The binder covers a mostly helical surface on an LprI-like N-terminal domain from Paraburkholderia, part of a protein annotated as a lysozyme inhibitor relative. Leucine, isoleucine, methionine and tyrosine give this patch a greasy character, while nearby loops offer charged and polar partners.

Target sequence: MLANCDANQMSLNFCAWRDRVVAEQKLQDVVEDKSAKFPSCKARLEKKIAGWKKRRDASCKKSAEVKYGGGSILPMEIAACQTAETDHMTKVVGSIRRCD

Starting binder, a 125-residue nanobody: EVQLVESGGGVVQPGGSLRLSCAASGFTISSSIMYWYRQAAGIERELIASIGRDGSTDYVDSVKGRFTISRDNSENTMYLQMNSLRAEDTGLYYCAKLHLRRGSSGAQLRVHLYWGQGTLVTVSS

Predicted starting complex, target first:
């Protein structure tokens, strides 16, 4: 267990990256579950997720740059933003009851 | 209450040296990752140096070999020793303290920086 995420900037960056990987796996699991339950939604859902992911990445990069400019803190803040956006999308996908 | 007070800025000729101080109160300086940022006129703040809780340091390429971040835990103070100063080093210098939170789900890292008020460094001939 990485108990010392805040030991230095490298550890913070790694932990933020790890958190994003976990959040993305959760989203993928929910997307696969909804695609199995509503097969006619699969293509539309995949297209929605792909478009959303591009917007997430652009928005998180811009937001982090506005907050901190550049430097070694930037990868951590980008990953943290991506995690939060991914957790939100997981809830959105999880609440889908039909293909609209 | 977390407070950070920078001092030691001034006017210096190119090639000169300055030592900035960041006096901390409301927390133990070694318990947090600490940063030095700088901001030139018309530019966003730039992270230039960090010191970890474990004492490890990191620098942006433009200051490596010229600037040294350090701390004195008995004085609860962080320092930035700036040598071989250049005109492009002119700006407002801030120290910052990391405050890291996890969100309600426990997975999200939320970054908050506590800032000092800054100390002005002017490098001019």
């Amino acid at each position: 267990m990485l108990a010392n995420c805040d030991a230095n900037q490298m550890s913070l960056n790694f932990c933020a990256w790890r958190d994003r990987v976990v959040a993305e796996q959760k989203l993928q699991d929910v997307v696969e579950d909804k695609s199995a339950k509503f097969p006619s939604c699969k293509a539309r859902l995949e297209k929605k997720i792909a478009g959303w992911k591009k917007r997430r990445d652009a928005s998180c990069k811009k937001s982090a740059e506005v907050k901190y400019g550049g430097g070694s803190i930037l990868p951590m803040e980008i990953a943290a933003c991506q995690t939060a956006e991914t957790d939100h999308m997981t809830k959105v996908v999880g609440s889908i009851r039909r293909c609209d | 209450e977390v407070q950070l007070v920078e001092s030691g800025g001034g006017v210096v000729q190119p090639g000169g040296s300055l030592r900035l101080s960041c006096a901390a109160s409301g927390f133990t300086i070694s318990s947090s990752i600490m940063y030095w940022y700088r901001q030139a006129a018309g530019i966003e703040r730039e992270l230039i140096a960090s010191i970890g809780r474990d004492g490890s340091t990191d620098y942006v390429d433009s200051v490596k070999g010229r600037f040294t971040i350090s701390r004195d835990n008995s004085e609860n103070t962080m320092y930035l020793q700036m040598n071989s100063l250049r005109a492009e080093d002119t700006g407002l210098y801030y120290c910052a303290k990391l405050h890291l939170r996890r969100g309600s789900s426990g997975a999200q890292l939320r970054v908050h920086l506590y800032w000092g008020q800054g100390t002005l460094v002017t490098v001019s001939s």

None of these binders has been made or tested, so every structure and binding effect is a prediction. Residues are numbered sequentially along each chain, without an antibody scheme. Each mutant is built on, and compared with, the best design so far, called the parent sequence.

## Gly52Arg and Arg53Lys

Gly52Arg and Arg53Lys, both in the binding loop CDR2, give a predicted loss. In the parent sequence, Gly52 grazes the target's Ala7 and Asn8, and Arg53 forms a salt bridge with its Asp6. The mutant cannot be placed reliably, so crowding at 52 and poorer charge pairing at 53 both remain possible.

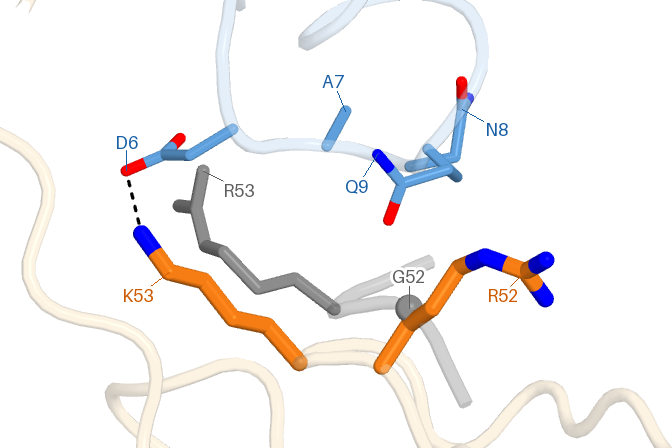
Gly52Arg and Arg53Lys, with old side chains in gray, new ones in orange, and target Asp6, Ala7, Asn8 and Gln9 in blue. Only one of the repeated predictions is pictured each time, with dashes for its possible hydrogen bonds; a bond that most other predictions lack is treated as absent in the text.

## Ile33Ala and Tyr35Gly

In CDR1, Ile33Ala with Tyr35Gly brings a predicted loss. Ile33 lies against target residues 6 to 8 and Leu12, while Tyr35 hydrogen-bonds to target Gln9 and touches Ile73. No dependable complex emerges, perhaps because so much contact surface is removed at once.

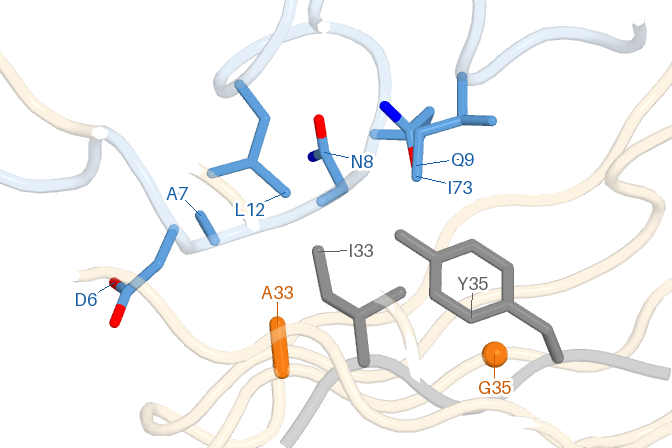
Ile33Ala and Tyr35Gly near target Asp6 through Gln9, Leu12 and Ile73.

## Ile33Tyr and Leu98Phe

Pairing Ile33Tyr with Leu98Phe, in CDR3, leads to a predicted loss. Both original side chains touch the target's Leu12. Two aromatic rings may be too bulky here, though the mutant's placement is too uncertain to show it.

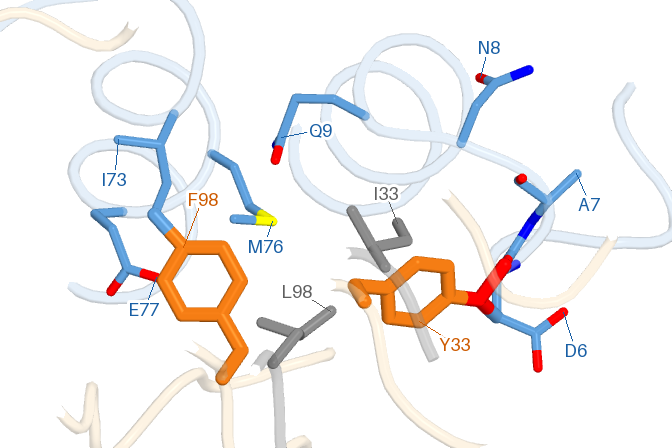
Ile33Tyr and Leu98Phe with target Asp6 through Gln9, Ile73, Met76 and Glu77.

## Leu100Ile

The CDR3 replacement Leu100Ile produces a large predicted gain and joins the parent sequence. Isoleucine keeps leucine's contact with target Leu12 and also reaches Asp6. The binder's Arg102 takes over the Asp6 salt bridge from Arg53 and no longer sits near the target's like-charged Arg18, while binder Leu109 trades target Ala16 for Met76. Isoleucine branches closer to the backbone than leucine, which may settle the loop into a shape with better charge pairing.

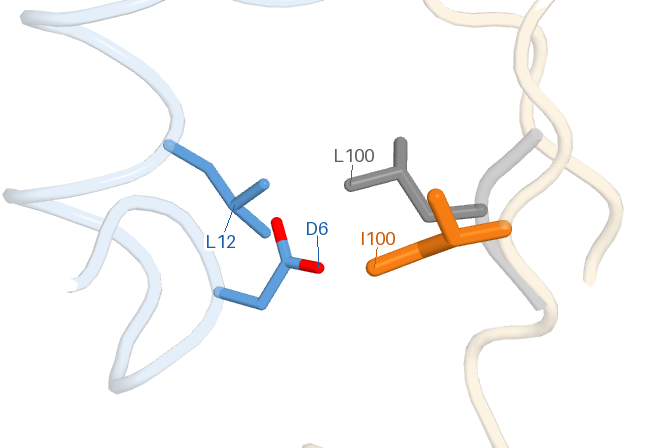
Leu100Ile beside target Asp6 and Leu12.

## Arg110Lys

Arg110Lys leaves predicted binding essentially unchanged and is not kept. Neither side chain at this CDR3 position holds a lasting target contact, and the charge is preserved. Elsewhere, binder Val111 gains a backbone hydrogen bond to target Tyr68, while Ile100 loses touch with target Leu12.

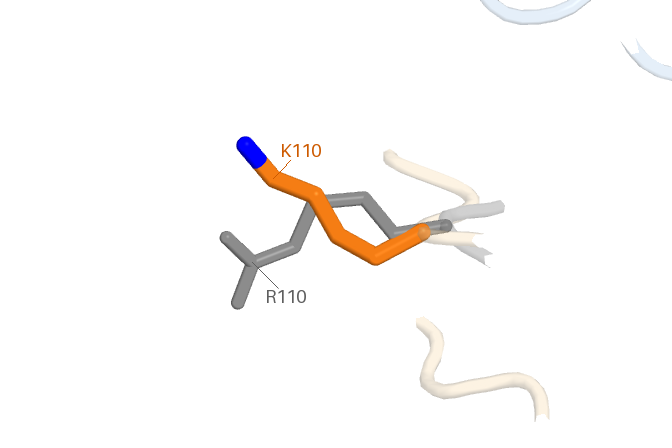
Arg110Lys, with no target residue near enough to draw.

## Ser56Asp and Arg102Thr

Together, Ser56Asp in CDR2 and Arg102Thr in CDR3 cause a large predicted loss. Ser56 normally hydrogen-bonds to target Asn8, and Arg102 pairs with target Asp6. The mutant has no trustworthy docked structure, but removing a positive charge and adding a negative one plausibly suits this aspartate-bearing loop poorly.

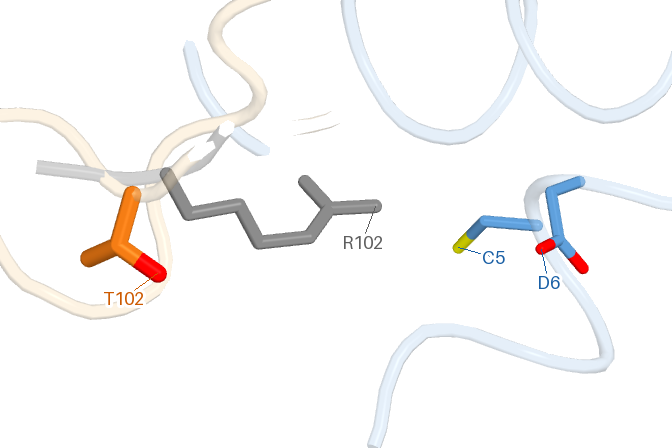
Arg102Thr next to target Cys5 and Asp6.

## Ile33Val and Gly103Ser

Ile33Val plus Gly103Ser yields a predicted gain, and both are carried forward. Valine preserves isoleucine's contacts with target Asn8 and Leu12, and position 103 in CDR3 has no consistent partner before or after.

The differences appear elsewhere. Binder Leu98 meets target Met76, Ala107 meets target Asp19, and Gln108 hydrogen-bonds to the backbone of target Leu12, although Ile100 and Leu109 lose some packing. A small loop adjustment could explain the gain, but neither replacement can be credited alone.

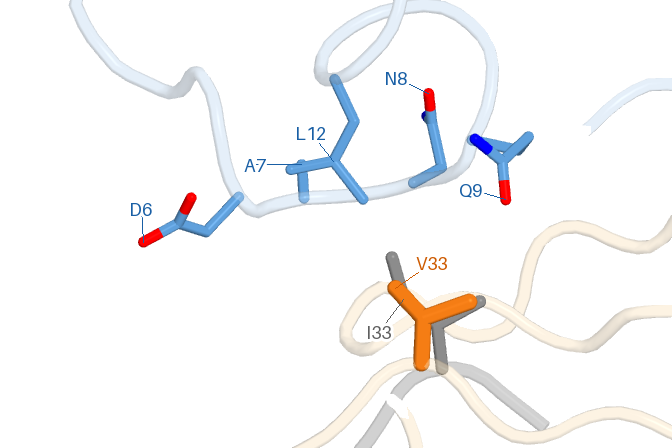
Ile33Val with target Asp6 through Gln9 and Leu12.

## Leu98Tyr and Ala107Asn

With Leu98Tyr and Ala107Asn, the predicted loss is large. These CDR3 positions rest against target Met76 and Asp19, respectively. Both replacements add bulk and polarity where space may be limited, and the mutant finds no convincing position on the target.

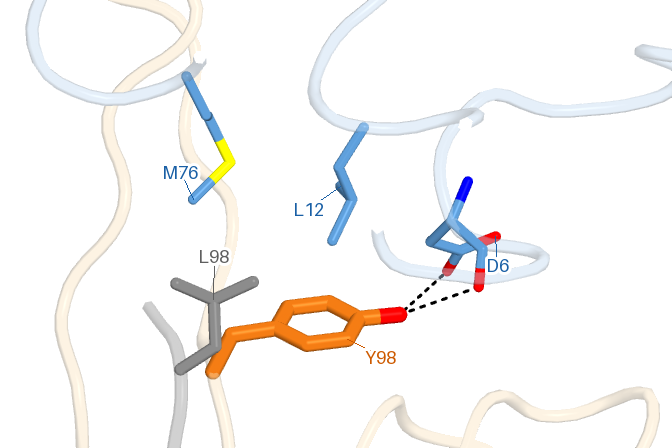
Leu98Tyr among target Asp6, Leu12 and Met76.

## Leu113Glu

Leu113Glu, late in CDR3, results in a large predicted loss. Leucine nestles against target Tyr68 and Ile73. Glutamate makes a salt bridge to target Lys67 and a hydrogen bond to Tyr68, but that packing disappears, as do binder Asp54's contacts with target Ala7. The new charge pair apparently cannot repay the loss of hydrophobic contact.

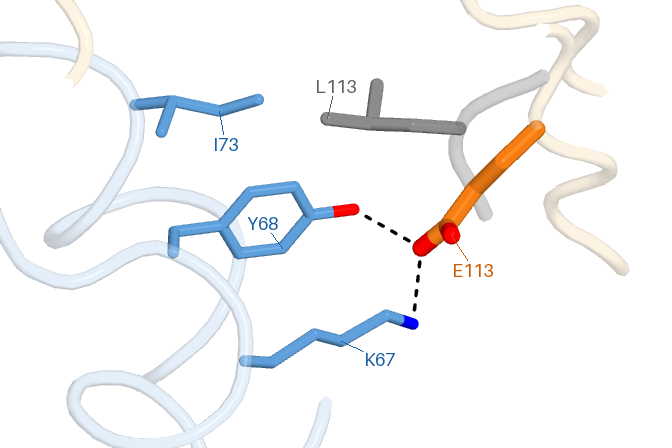
Leu113Glu beside target Lys67, Tyr68 and Ile73.

## Gln108Tyr and Leu109Lys

The CDR3 mutant carrying Gln108Tyr and Leu109Lys shows a large predicted loss. Tyrosine retains glutamine's hydrogen bonds and adds packing against target Leu12 and Met76. Lysine, however, gives up leucine's hold on target Thr83 and Ala84, and binder Trp115 leaves target Tyr68. That lost packing is a likely cause, though the two replacements are not separated.

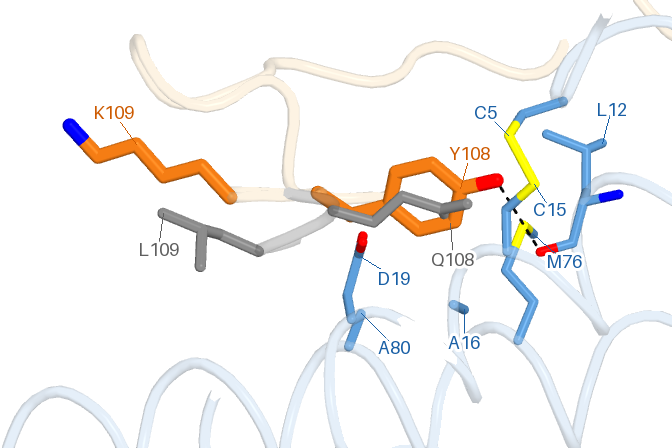
Gln108Tyr and Leu109Lys near target Leu12, Ala16, Asp19, Met76 and Ala80.

## Tyr35Asn

On its own, Tyr35Asn gives a large predicted loss. Tyrosine both hydrogen-bonds to target Gln9 and presses against Gln9 and Ile73. Asparagine can form hydrogen bonds but probably lacks the reach and surface for this double job, and its binding arrangement is unresolved.

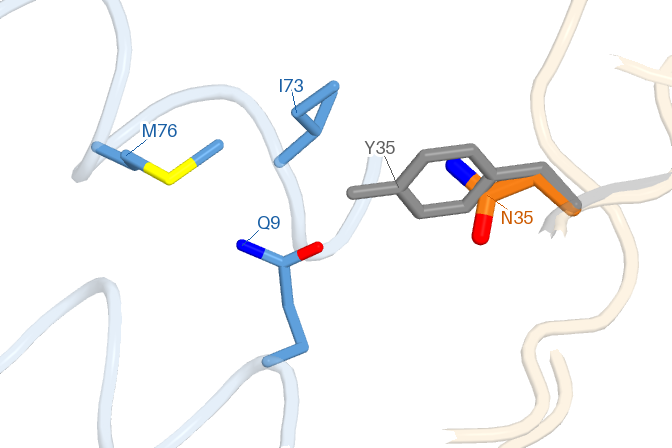
Tyr35Asn, laid onto the parent sequence's pose, with target Gln9, Ile73 and Met76.

## Tyr35Arg and Val111Trp

Combining Tyr35Arg with Val111Trp brings a large predicted loss. Arginine still reaches target Gln9 and Ile73. In CDR3, tryptophan keeps valine's contacts with target Met76 and Glu77, adds Ala80 and hydrogen-bonds to Glu77. Gone are valine's packing against target Tyr68 and its backbone hydrogen bonds to Lys67 and Tyr68. The large ring may push the loop off that edge, though arginine could also be responsible.

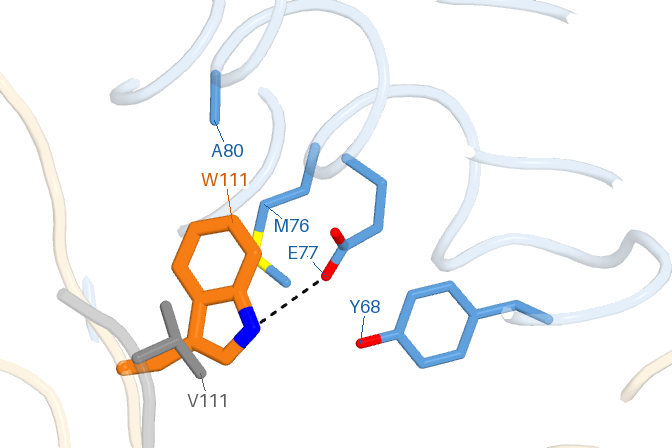
Val111Trp, with the old binder laid onto the new pose, near target Tyr68, Met76, Glu77 and Ala80.

## Leu98Trp

For Leu98Trp, the prediction is a large loss. Leucine touches target Met76, whereas the tryptophan mutant cannot be positioned with confidence. This single replacement echoes the phenylalanine and tyrosine mutants and suggests that position 98 has little room for a ring.

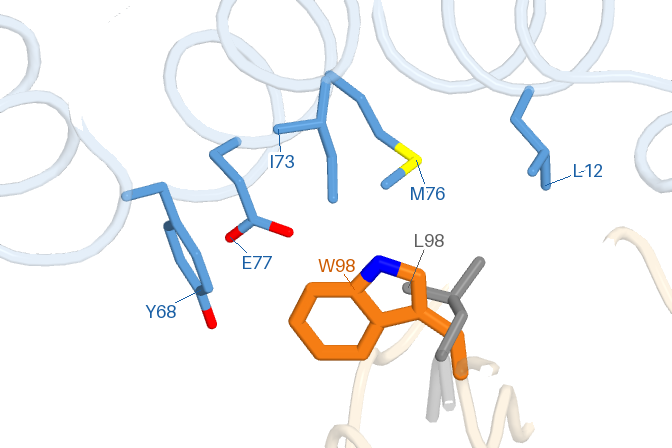
Leu98Trp among target Leu12, Tyr68, Ile73, Met76 and Glu77.

## Tyr35Arg

Tyr35Arg alone produces a large predicted loss, so it needs no help from Val111Trp to do harm. This time no reliable structure shows whether the contacts with target Gln9 and Ile73 survive. A flexible, charged chain seems a poor substitute for tyrosine's flat ring.

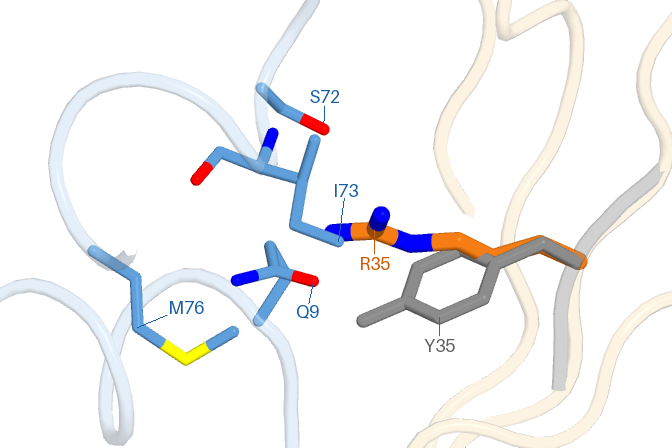
Tyr35Arg, laid onto the parent sequence's pose, with target Gln9, Ser72, Ile73 and Met76.

## Arg102Gly and Leu113Gly

Arg102Gly and Leu113Gly add up to a large predicted loss. They remove the side chains that pair with target Asp6 and cover target Tyr68 and Ile73. Two glycines may also loosen CDR3, but the modelled complex is too doubtful to distinguish these effects.

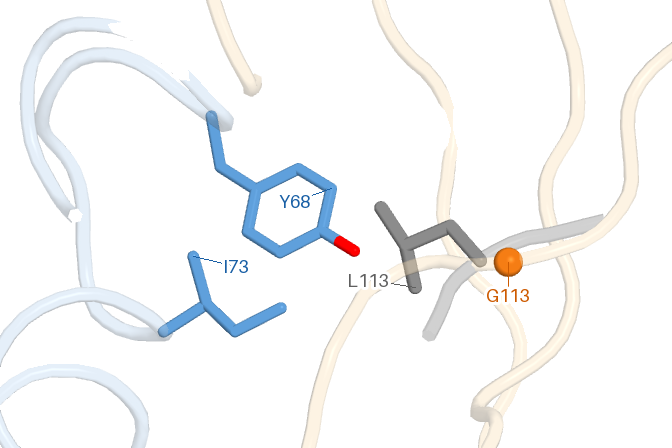
Leu113Gly, laid onto the parent sequence's pose, beside target Tyr68 and Ile73.

## Ser32Ala and Gln108Ile

Ser32Ala with Gln108Ile gives a predicted gain, making this mutant the parent sequence. Position 32, in CDR1, has no persistent target contact in either form. Isoleucine gives up glutamine's hydrogen bond to target Leu12, but touches Cys15 as well as Ala16 and keeps the backbone hydrogen bond to Asp19. Binder Ile100 regains target Leu12 as Val33 withdraws from Leu12 and Asn8. A better hydrophobic fit at 108 is plausible, although Ala32 may contribute indirectly.

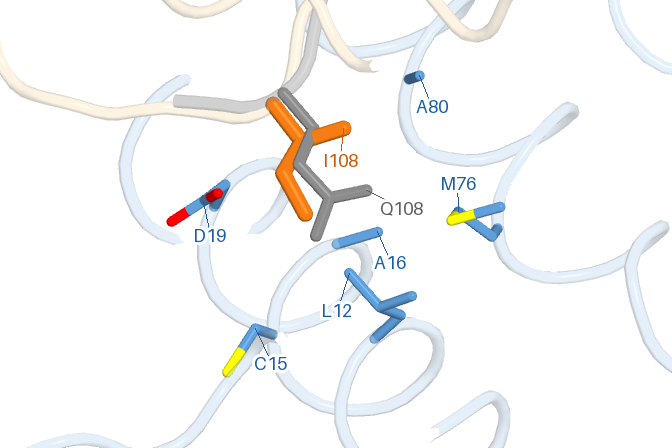
Gln108Ile near target Leu12, Cys15, Ala16 and Asp19.

## Val111Leu and Leu113Ser

Val111Leu and Leu113Ser lead to a large predicted loss. The original pair grips target Tyr68 through both backbone hydrogen bonds and side-chain packing. Lengthening one residue while making the other small and polar may undo that fit, though no clear bound arrangement is available to confirm it.

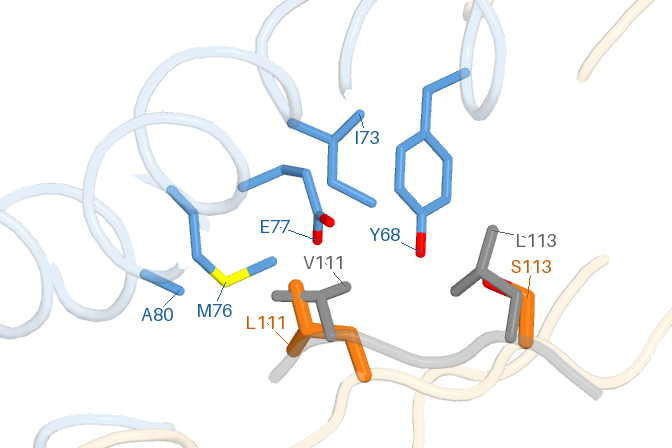
Val111Leu and Leu113Ser with target Tyr68, Ile73, Met76, Glu77 and Ala80.

## Asp54Arg and Ile108Leu

From Asp54Arg and Ile108Leu comes a large predicted loss. In CDR2, aspartate hydrogen-bonds to target Ala7 and Asn8, whereas arginine only brushes Asn4 and Ala7. Leucine at 108 leaves target Cys15, Ala16 and Asp19 for Met76 and Ala80, and binder Asp58 loses its hydrogen bond to target Ser72. Either replacement could be to blame, since both abandon their position's earlier contacts.

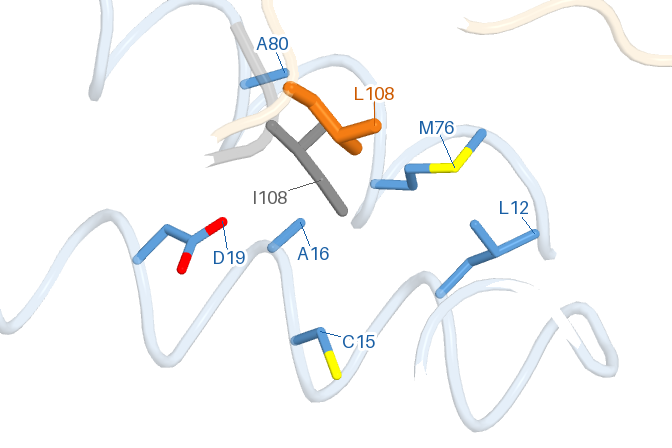
Ile108Leu with target Cys15, Ala16, Asp19, Met76 and Ala80.

## What this target wants

The best design carries Ser32Ala, Ile33Val, Leu100Ile, Gly103Ser and Gln108Ile. It shows a large predicted gain over the start, with a confidently modelled interface.

Final sequence: EVQLVESGGGVVQPGGSLRLSCAASGFTISSAVMYWYRQAAGIERELIASIGRDGSTDYVDSVKGRFTISRDNSENTMYLQMNSLRAEDTGLYYCAKLHIRRSSSGAILRVHLYWGQGTLVTVSS

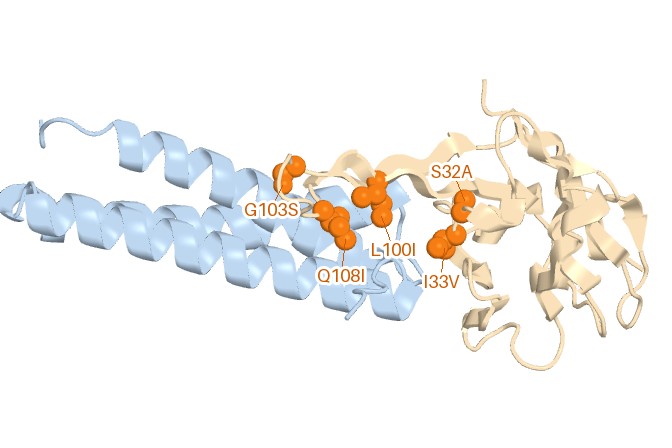
The final complex, with the target in pale blue, the binder in pale orange and the side chains that differ from the start as orange spheres.

The predictions favor moderately sized, branched hydrophobic side chains along CDR3. Binder Leu98 meets target Met76, Ile100 meets Leu12, Ile108 meets Cys15 and Ala16, and Leu109 meets Thr83 and Ala84. The binder's Val111 and Leu113 hold target Tyr68 by packing and backbone hydrogen bonds, with framework Trp115 alongside. Shape matters too, as the large predicted gain from swapping isomers at position 100 shows.

At binder position 35 they favor tyrosine, which serves both target Gln9 and Ile73, while framework Leu47 covers target residues 71 to 73. The target's loops also call for polar partners: binder Arg53 and Arg102 for Asp6, binder Asp54 and Ser56 for Asn8, and binder Asp58 for Ser72.

Single replacements argue most clearly against tryptophan at 98, asparagine or arginine at 35, and glutamate at 113. Paired replacements suggest avoiding other rings at 98, extra bulk at 111, a charge at 109 and the removal of Asp54 or Arg102. On this surface, the predictions reward small adjustments that preserve both the hydrophobic fit and the polar contacts around it.